The target was a hemerythrin-like domain-containing protein from Actinomycetes.

Target sequence: MTNANEVAGRLFLEFKAVHDRIRSDIARCRRLAADAAAGADASALRAGVDQLRSNGLLFQLRVNCLQACGFVHMHHRGEDAMLFPSVRAAAPELSAVVDKLEADHRVVSDLLDEVESAATGVARDQKSRQRLADALESLSGHLLQHLSYEEKMLAPVINNWKRWPFYG

Starting minibinder: SEREKRRAARLYMRNYRLYLRVFAADDEVNDMEDSDDVRRRNSRAHTILNTLMKTMMKLIKIIQ

Predicted complex (target, then binder):
Amino acid sequence: MTNANEVAGRLFLEFKAVHDRIRSDIARCRRLAADAAAGADASALRAGVDQLRSNGLLFQLRVNCLQACGFVHMHHRGEDAMLFPSVRAAAPELSAVVDKLEADHRVVSDLLDEVESAATGVARDQKSRQRLADALESLSGHLLQHLSYEEKMLAPVINNWKRWPFYG
Amino acid sequence: SEREKRRAARLYMRNYRLYLRVFAADDEVNDMEDSDDVRRRNSRAHTILNTLMKTMMKLIKIIQ
């Protein structure tokens, strides 16, 4: 008899690994934004990364923010289109949870749009850098809470699956 | 049709996993010593990621 629990645990581990990557990417964006807001010569913050700072902290900040936001958008669109309908079908008692998760995605989408807008406009002036830092903090607060809730509430359903149900 | 939606979902997941692999490799380059070579690699990775994202957007329309 094949170990079905081990296969189901693997799907949740894959799911969580994606979320952990999002958490890591957002944390990196927040660190870069804090460095940018503190100015170019924050020597105490340079342990081991002097070359990155000297070669365009603002460019790295912009690229990292736009890439992270793009990925979260697509991750949530995939969940809305494939995962959440599968959860509703498999566990109708979780429909209210899925409703909340979908609503969270709409809030996070607006916050992602603001980060993207602020990142596109980030420049050497303090106002543009502070705008991006503030947008990242707002996004981070909502997004991290959403990811944790999603993992908690969907873990039992995902752990019951041997394969992703939208594969067919 | 339901068969078409299932094929699109499988292709979306293949592109999504490829996206994650390219994205992970890009992180390793970003931690490396900055150089013209690193900047060129970052530009290629960005182009690939954008192409994959456009493909996944089309697939989402079929799935929905």

Nothing here was measured in a lab: structures and binding effects alike are computational predictions.

The R39A/I60W mutant was predicted to bind the target far less avidly than the starting design. On the binder's second helix, I60 had rested against target R77 and A81, while R39 had no lasting contact. The mutant could not be placed reliably on the target. An oversized tryptophan is a plausible cause, though neither replacement was tested alone. The start remained the incumbent, the best design so far and the parent of each new mutant.

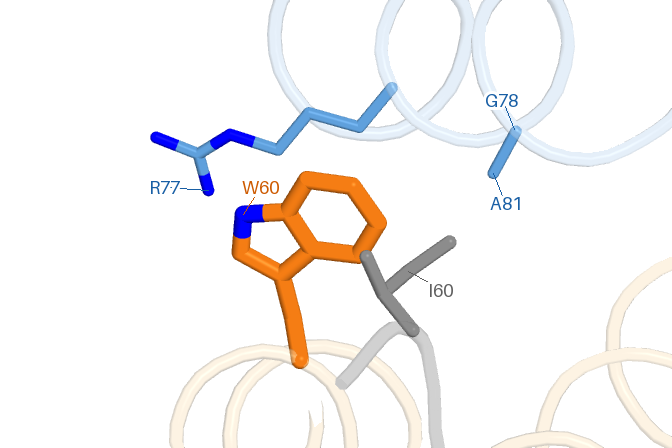
I60W beside target R77, G78 and A81, with the old side chain gray, the new one orange and the target's residues blue. Each close-up shows one of several predicted models, with close polar atoms joined by dashes; a bond that most other predictions lack is treated as absent in the text.

What Y12N did to predicted binding was reduce it sharply. Y12, on the binder's first helix, had lain against target M74, G78 and M82 and hydrogen-bonded to the M74 backbone. With asparagine, no convincing complex emerged. A small polar side chain probably cannot cover that greasy, methionine-rich surface as a ring does.

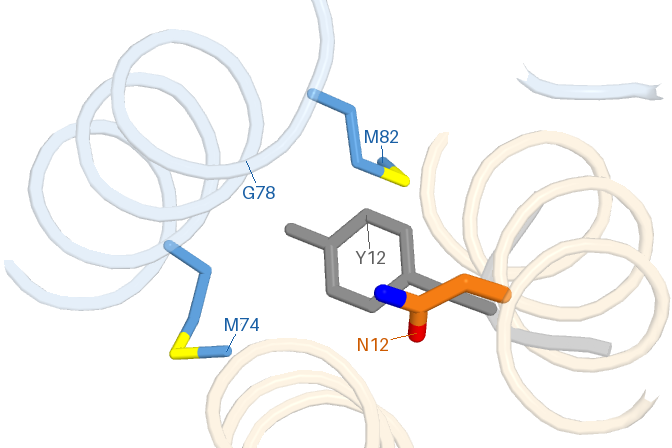
Y12N laid onto the earlier design's pose, with target M74, G78 and M82.

The computed binding outlook for R39K/L49S was neutral. Position 39 still had no stable partner, while further along the second helix, serine traded leucine's packing against target Q67 for a hydrogen bond to it. Glutamine can offer either kind of contact, which may explain the even exchange. Neither replacement was kept.

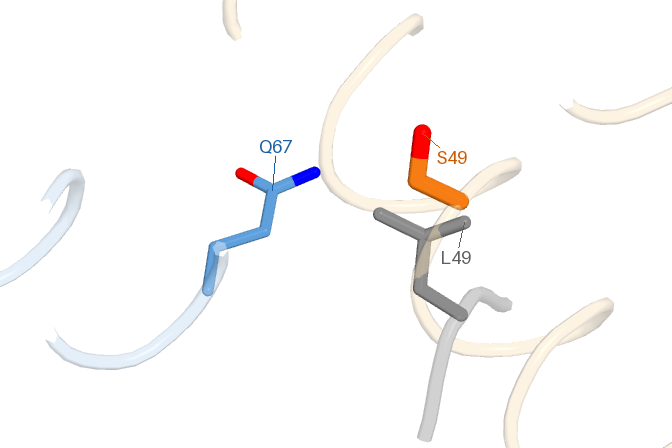
L49S next to target Q67.

Put simply, D34V left the modelled binder sticking about as tightly as before. Neither aspartate nor valine at this binder loop position engaged the target consistently, so the lost charge apparently mattered little.

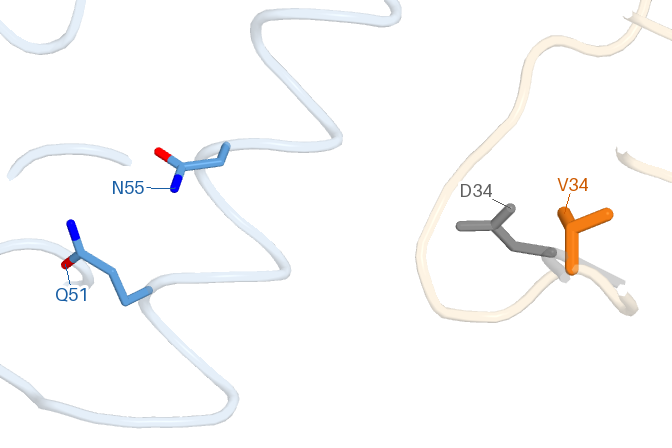
D34V with target Q51 and N55.

The computed result for Q64W was weaker binding. The binder's terminal glutamine had leaned on target A81, and with tryptophan there, the binder's placement became uncertain. This end of the interface may have little room for a large ring.

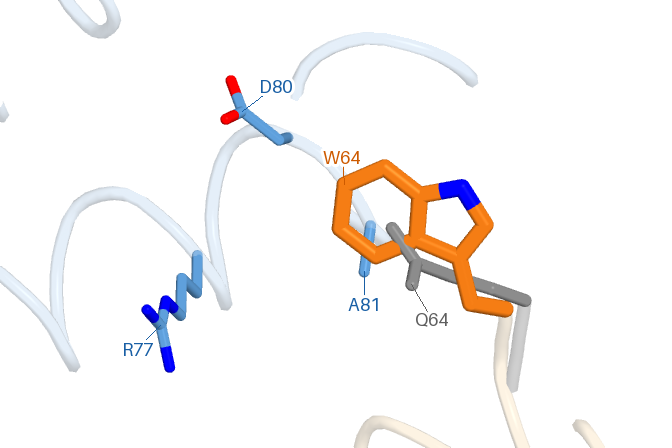
Q64W with target R77, D80 and A81.

With D27W/D34T in place, binding was expected to stay level with the incumbent. On the first helix, D27 had formed a salt bridge with target R21 but also sat near the like charge of target D25. Tryptophan instead made a backbone hydrogen bond with target R28, and the loop threonine found no regular partner. Losing an attraction and a repulsion together may have evened out.

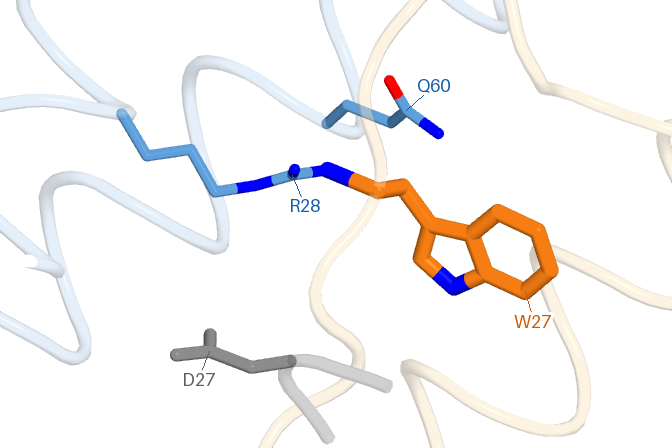
D27W with target R28 and Q60, the old binder laid onto the new pose.

The N30D/H46K mutant was predicted to bind about as well as the incumbent. The first helix's N30 had only grazed target R28 and N64, whereas the second helix's H46 had packed against target Q67 and hydrogen-bonded to it. Neither new residue held a contact, suggesting that these interactions contributed little.

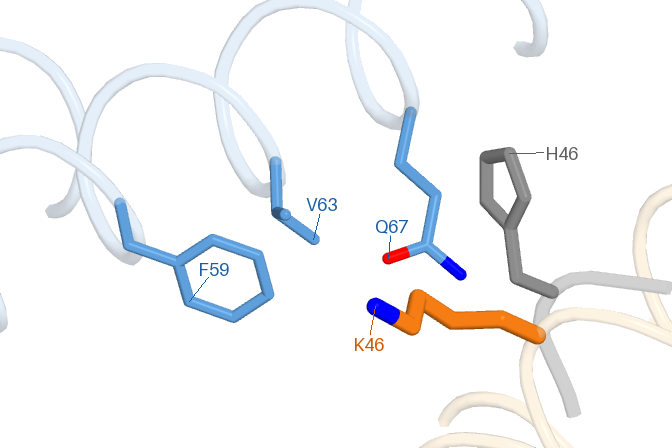
H46K with target F59, V63 and Q67.

What M13D did to modelled binding was reduce it. M13, on the first helix, had nestled against target F166 and Y167, and the aspartate version had no dependable bound arrangement. Flexible, nonpolar methionine suits aromatic rings, whereas a carboxylate there would probably shed water for little return.

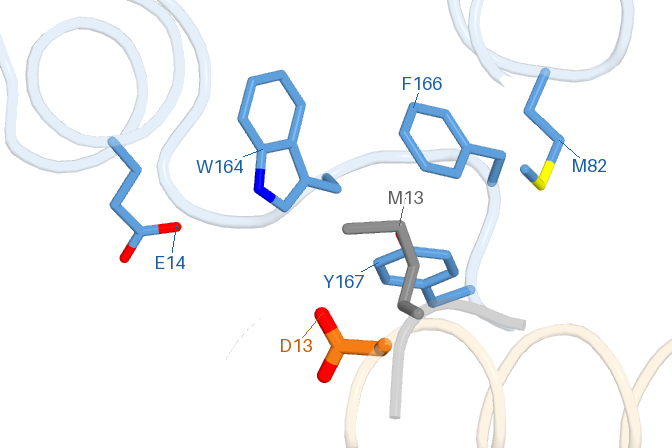
M13D among target E14, M82, W164, F166 and Y167.

For A9L, the predicted binding outlook was negative. A9, one helical turn from the binder's M13, had touched target F166, and leucine left the docking in doubt. Both side chains are hydrophobic, so size was the likelier problem.

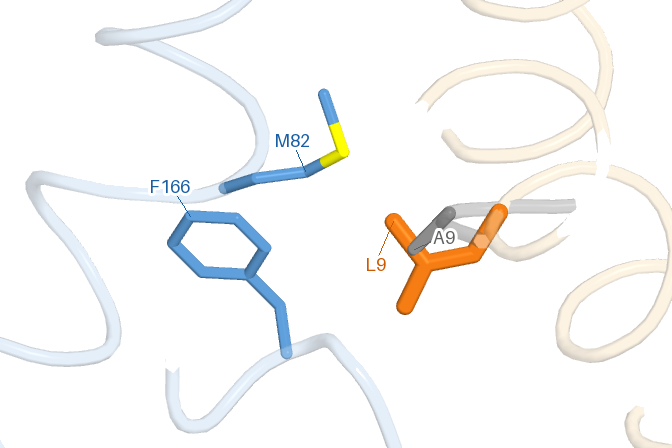
A9L with target M82 and F166.

In short, D27N was predicted to leave the binder's grip about the same. Asparagine gave up the salt bridge to target R21 but turned the repulsion from target D25 into a hydrogen bond. As with tryptophan here, gains and losses seemed to balance, and the start was still the incumbent.

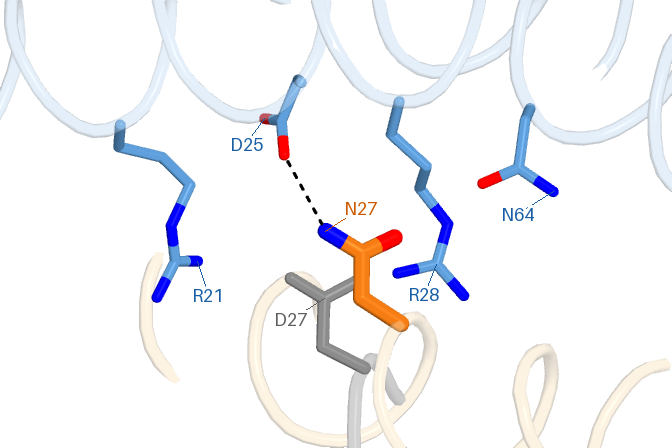
D27N with target R21, D25, R28 and N64.

For M53I, the computation gave tighter binding. Methionine on the second helix had covered target G70 and M74; isoleucine kept both and also reached F71. Its compact, branched shape may fit this hydrophobic patch better. Elsewhere, binder I60 gained contact with target G78, and binder Y12 lost its hydrogen bond to the target's M74 backbone, hinting that the ring mattered more than the hydroxyl. M53I became the incumbent.

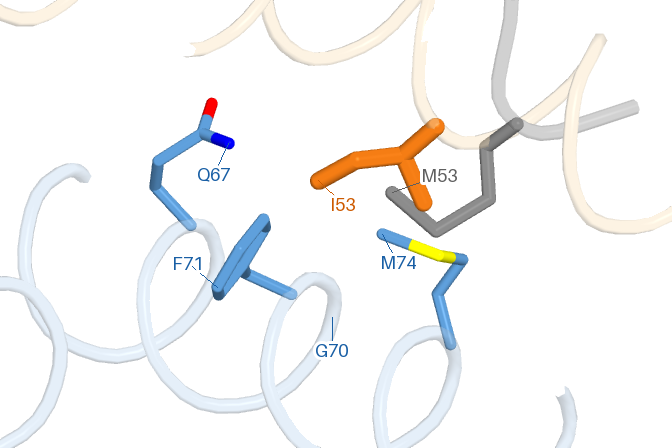
M53I with target Q67, G70, F71 and M74.

Once F23A was added, binding was expected to increase greatly. The first-helix phenylalanine had pressed against target R21 and D25, while alanine touched only R21. Binder L20 gained contact with R21 too, and binder A9 regained its contact with target F166. Removing a bulky ring from a charged surface may have let the whole helix settle. F23A was carried forward with M53I.

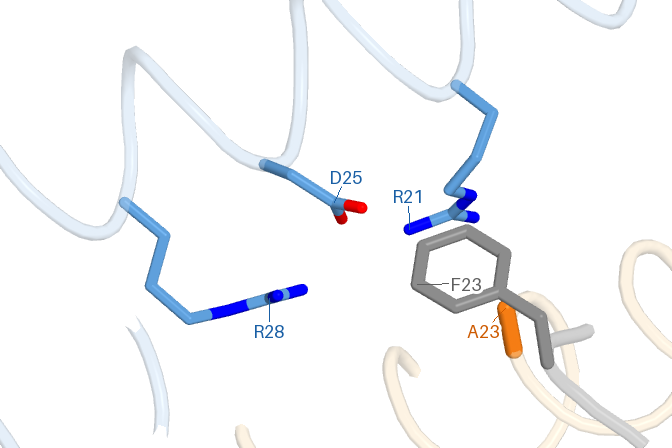
F23A with target R21, D25 and R28.

The D26L/N42R mutant was predicted to bind more avidly than the incumbent. Position 26 on the first helix had no persistent target contact before or after, and R42 on the second merely brushed target Q60, where asparagine had lacked a partner. These contacts do not explain the gain or assign it to either replacement. Both were kept.

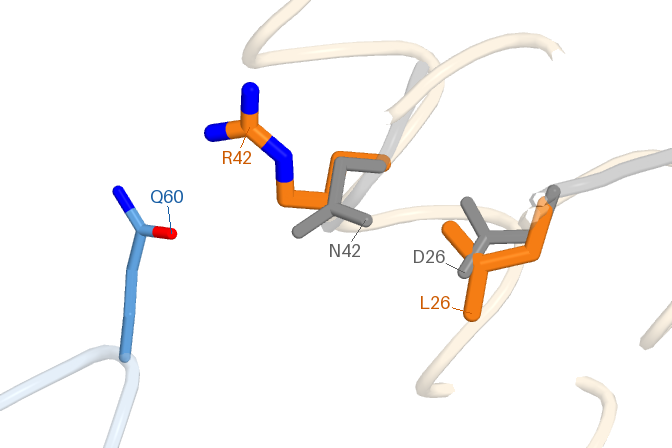
N42R and D26L with target Q60.

What N50R did to computed binding was essentially nothing. Asparagine and arginine at this second-helix position each just skimmed target Q67, so the extra length and charge apparently found no use. The incumbent kept N50.

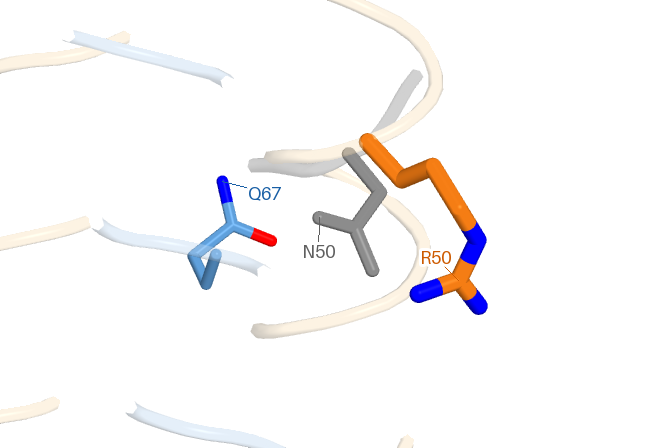
N50R next to target Q67.

The modelled outlook for Y19W was weaker binding. Y19, on the first helix, had sat against target F71. Tryptophan retained that contact and reached target R21, which also gained a backbone hydrogen bond with binder A23. The added contacts do not account for the loss, though the larger ring may have fitted awkwardly. Y19 stayed.

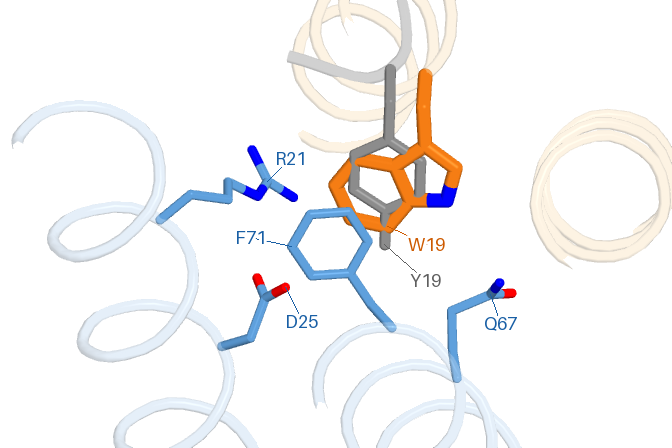
Y19W with target R21, D25, Q67 and F71.

Put simply, R6G/Y16L made the binder stick more tightly in the prediction. On the first helix, R6 had lain along target Y167 and G168, whereas glycine made only glancing contact with F166 and Y167. Y16 had touched target V18 in the incumbent, and leucine reached both V18 and F71. Binder M13 and L20 picked up target E14 and A17, respectively, although binder R10 came near the like charge of target R163. Leucine may suit its nonpolar neighbors better, but the replacements were only tested together. Both were kept.

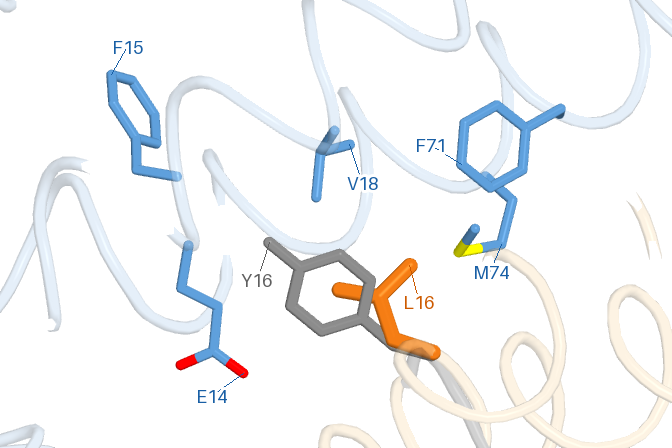
Y16L with target E14, F15, V18, F71 and M74.

The best design overall carried R6G/Y16L/F23A/D26L/N42R/M53I and was predicted to bind far better than the start.

Its sequence: SEREKGRAARLYMRNLRLYLRVAAALDEVNDMEDSDDVRRRRSRAHTILNTLIKTMMKLIKIIQ

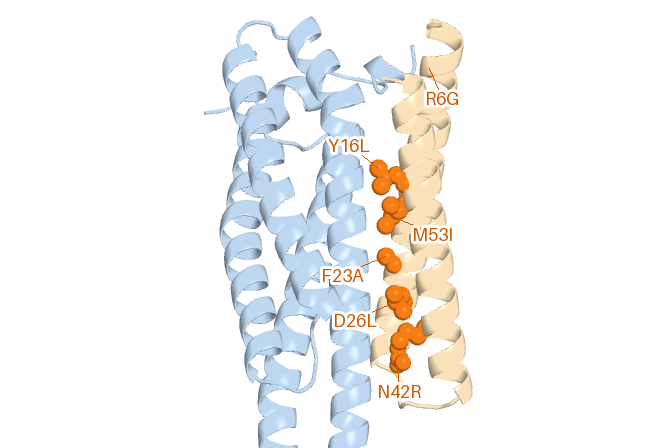
The whole final complex, with the target pale blue, the binder pale orange and the side chains that differ from the start as orange spheres.

Against this target, the predictions favored two helices with closely fitted hydrophobic side chains. On the binder's first helix, that meant a small A9 against target F166, a nonpolar M13 against F166 and Y167, and an aromatic Y12 over M74 and M82. Binder L16, Y19 and L20 covered the target surface around V18 and F71, and position 23 did much better with alanine than phenylalanine beside target R21. On the second helix, branched I53 was preferred at target G70, F71 and M74, with binder M56, M57 and I60 also gathered around M74.

Polar contacts, where tested, were more forgiving: binder positions 27, 30, 46, 49 and 50 accepted replacements with little predicted effect. The salt bridge from binder R17 to target E14 persisted but was never probed. The predictions argued against a small polar or charged residue at binder positions 12 and 13, and against extra bulk at 9, 19, 23, 64 and possibly 60.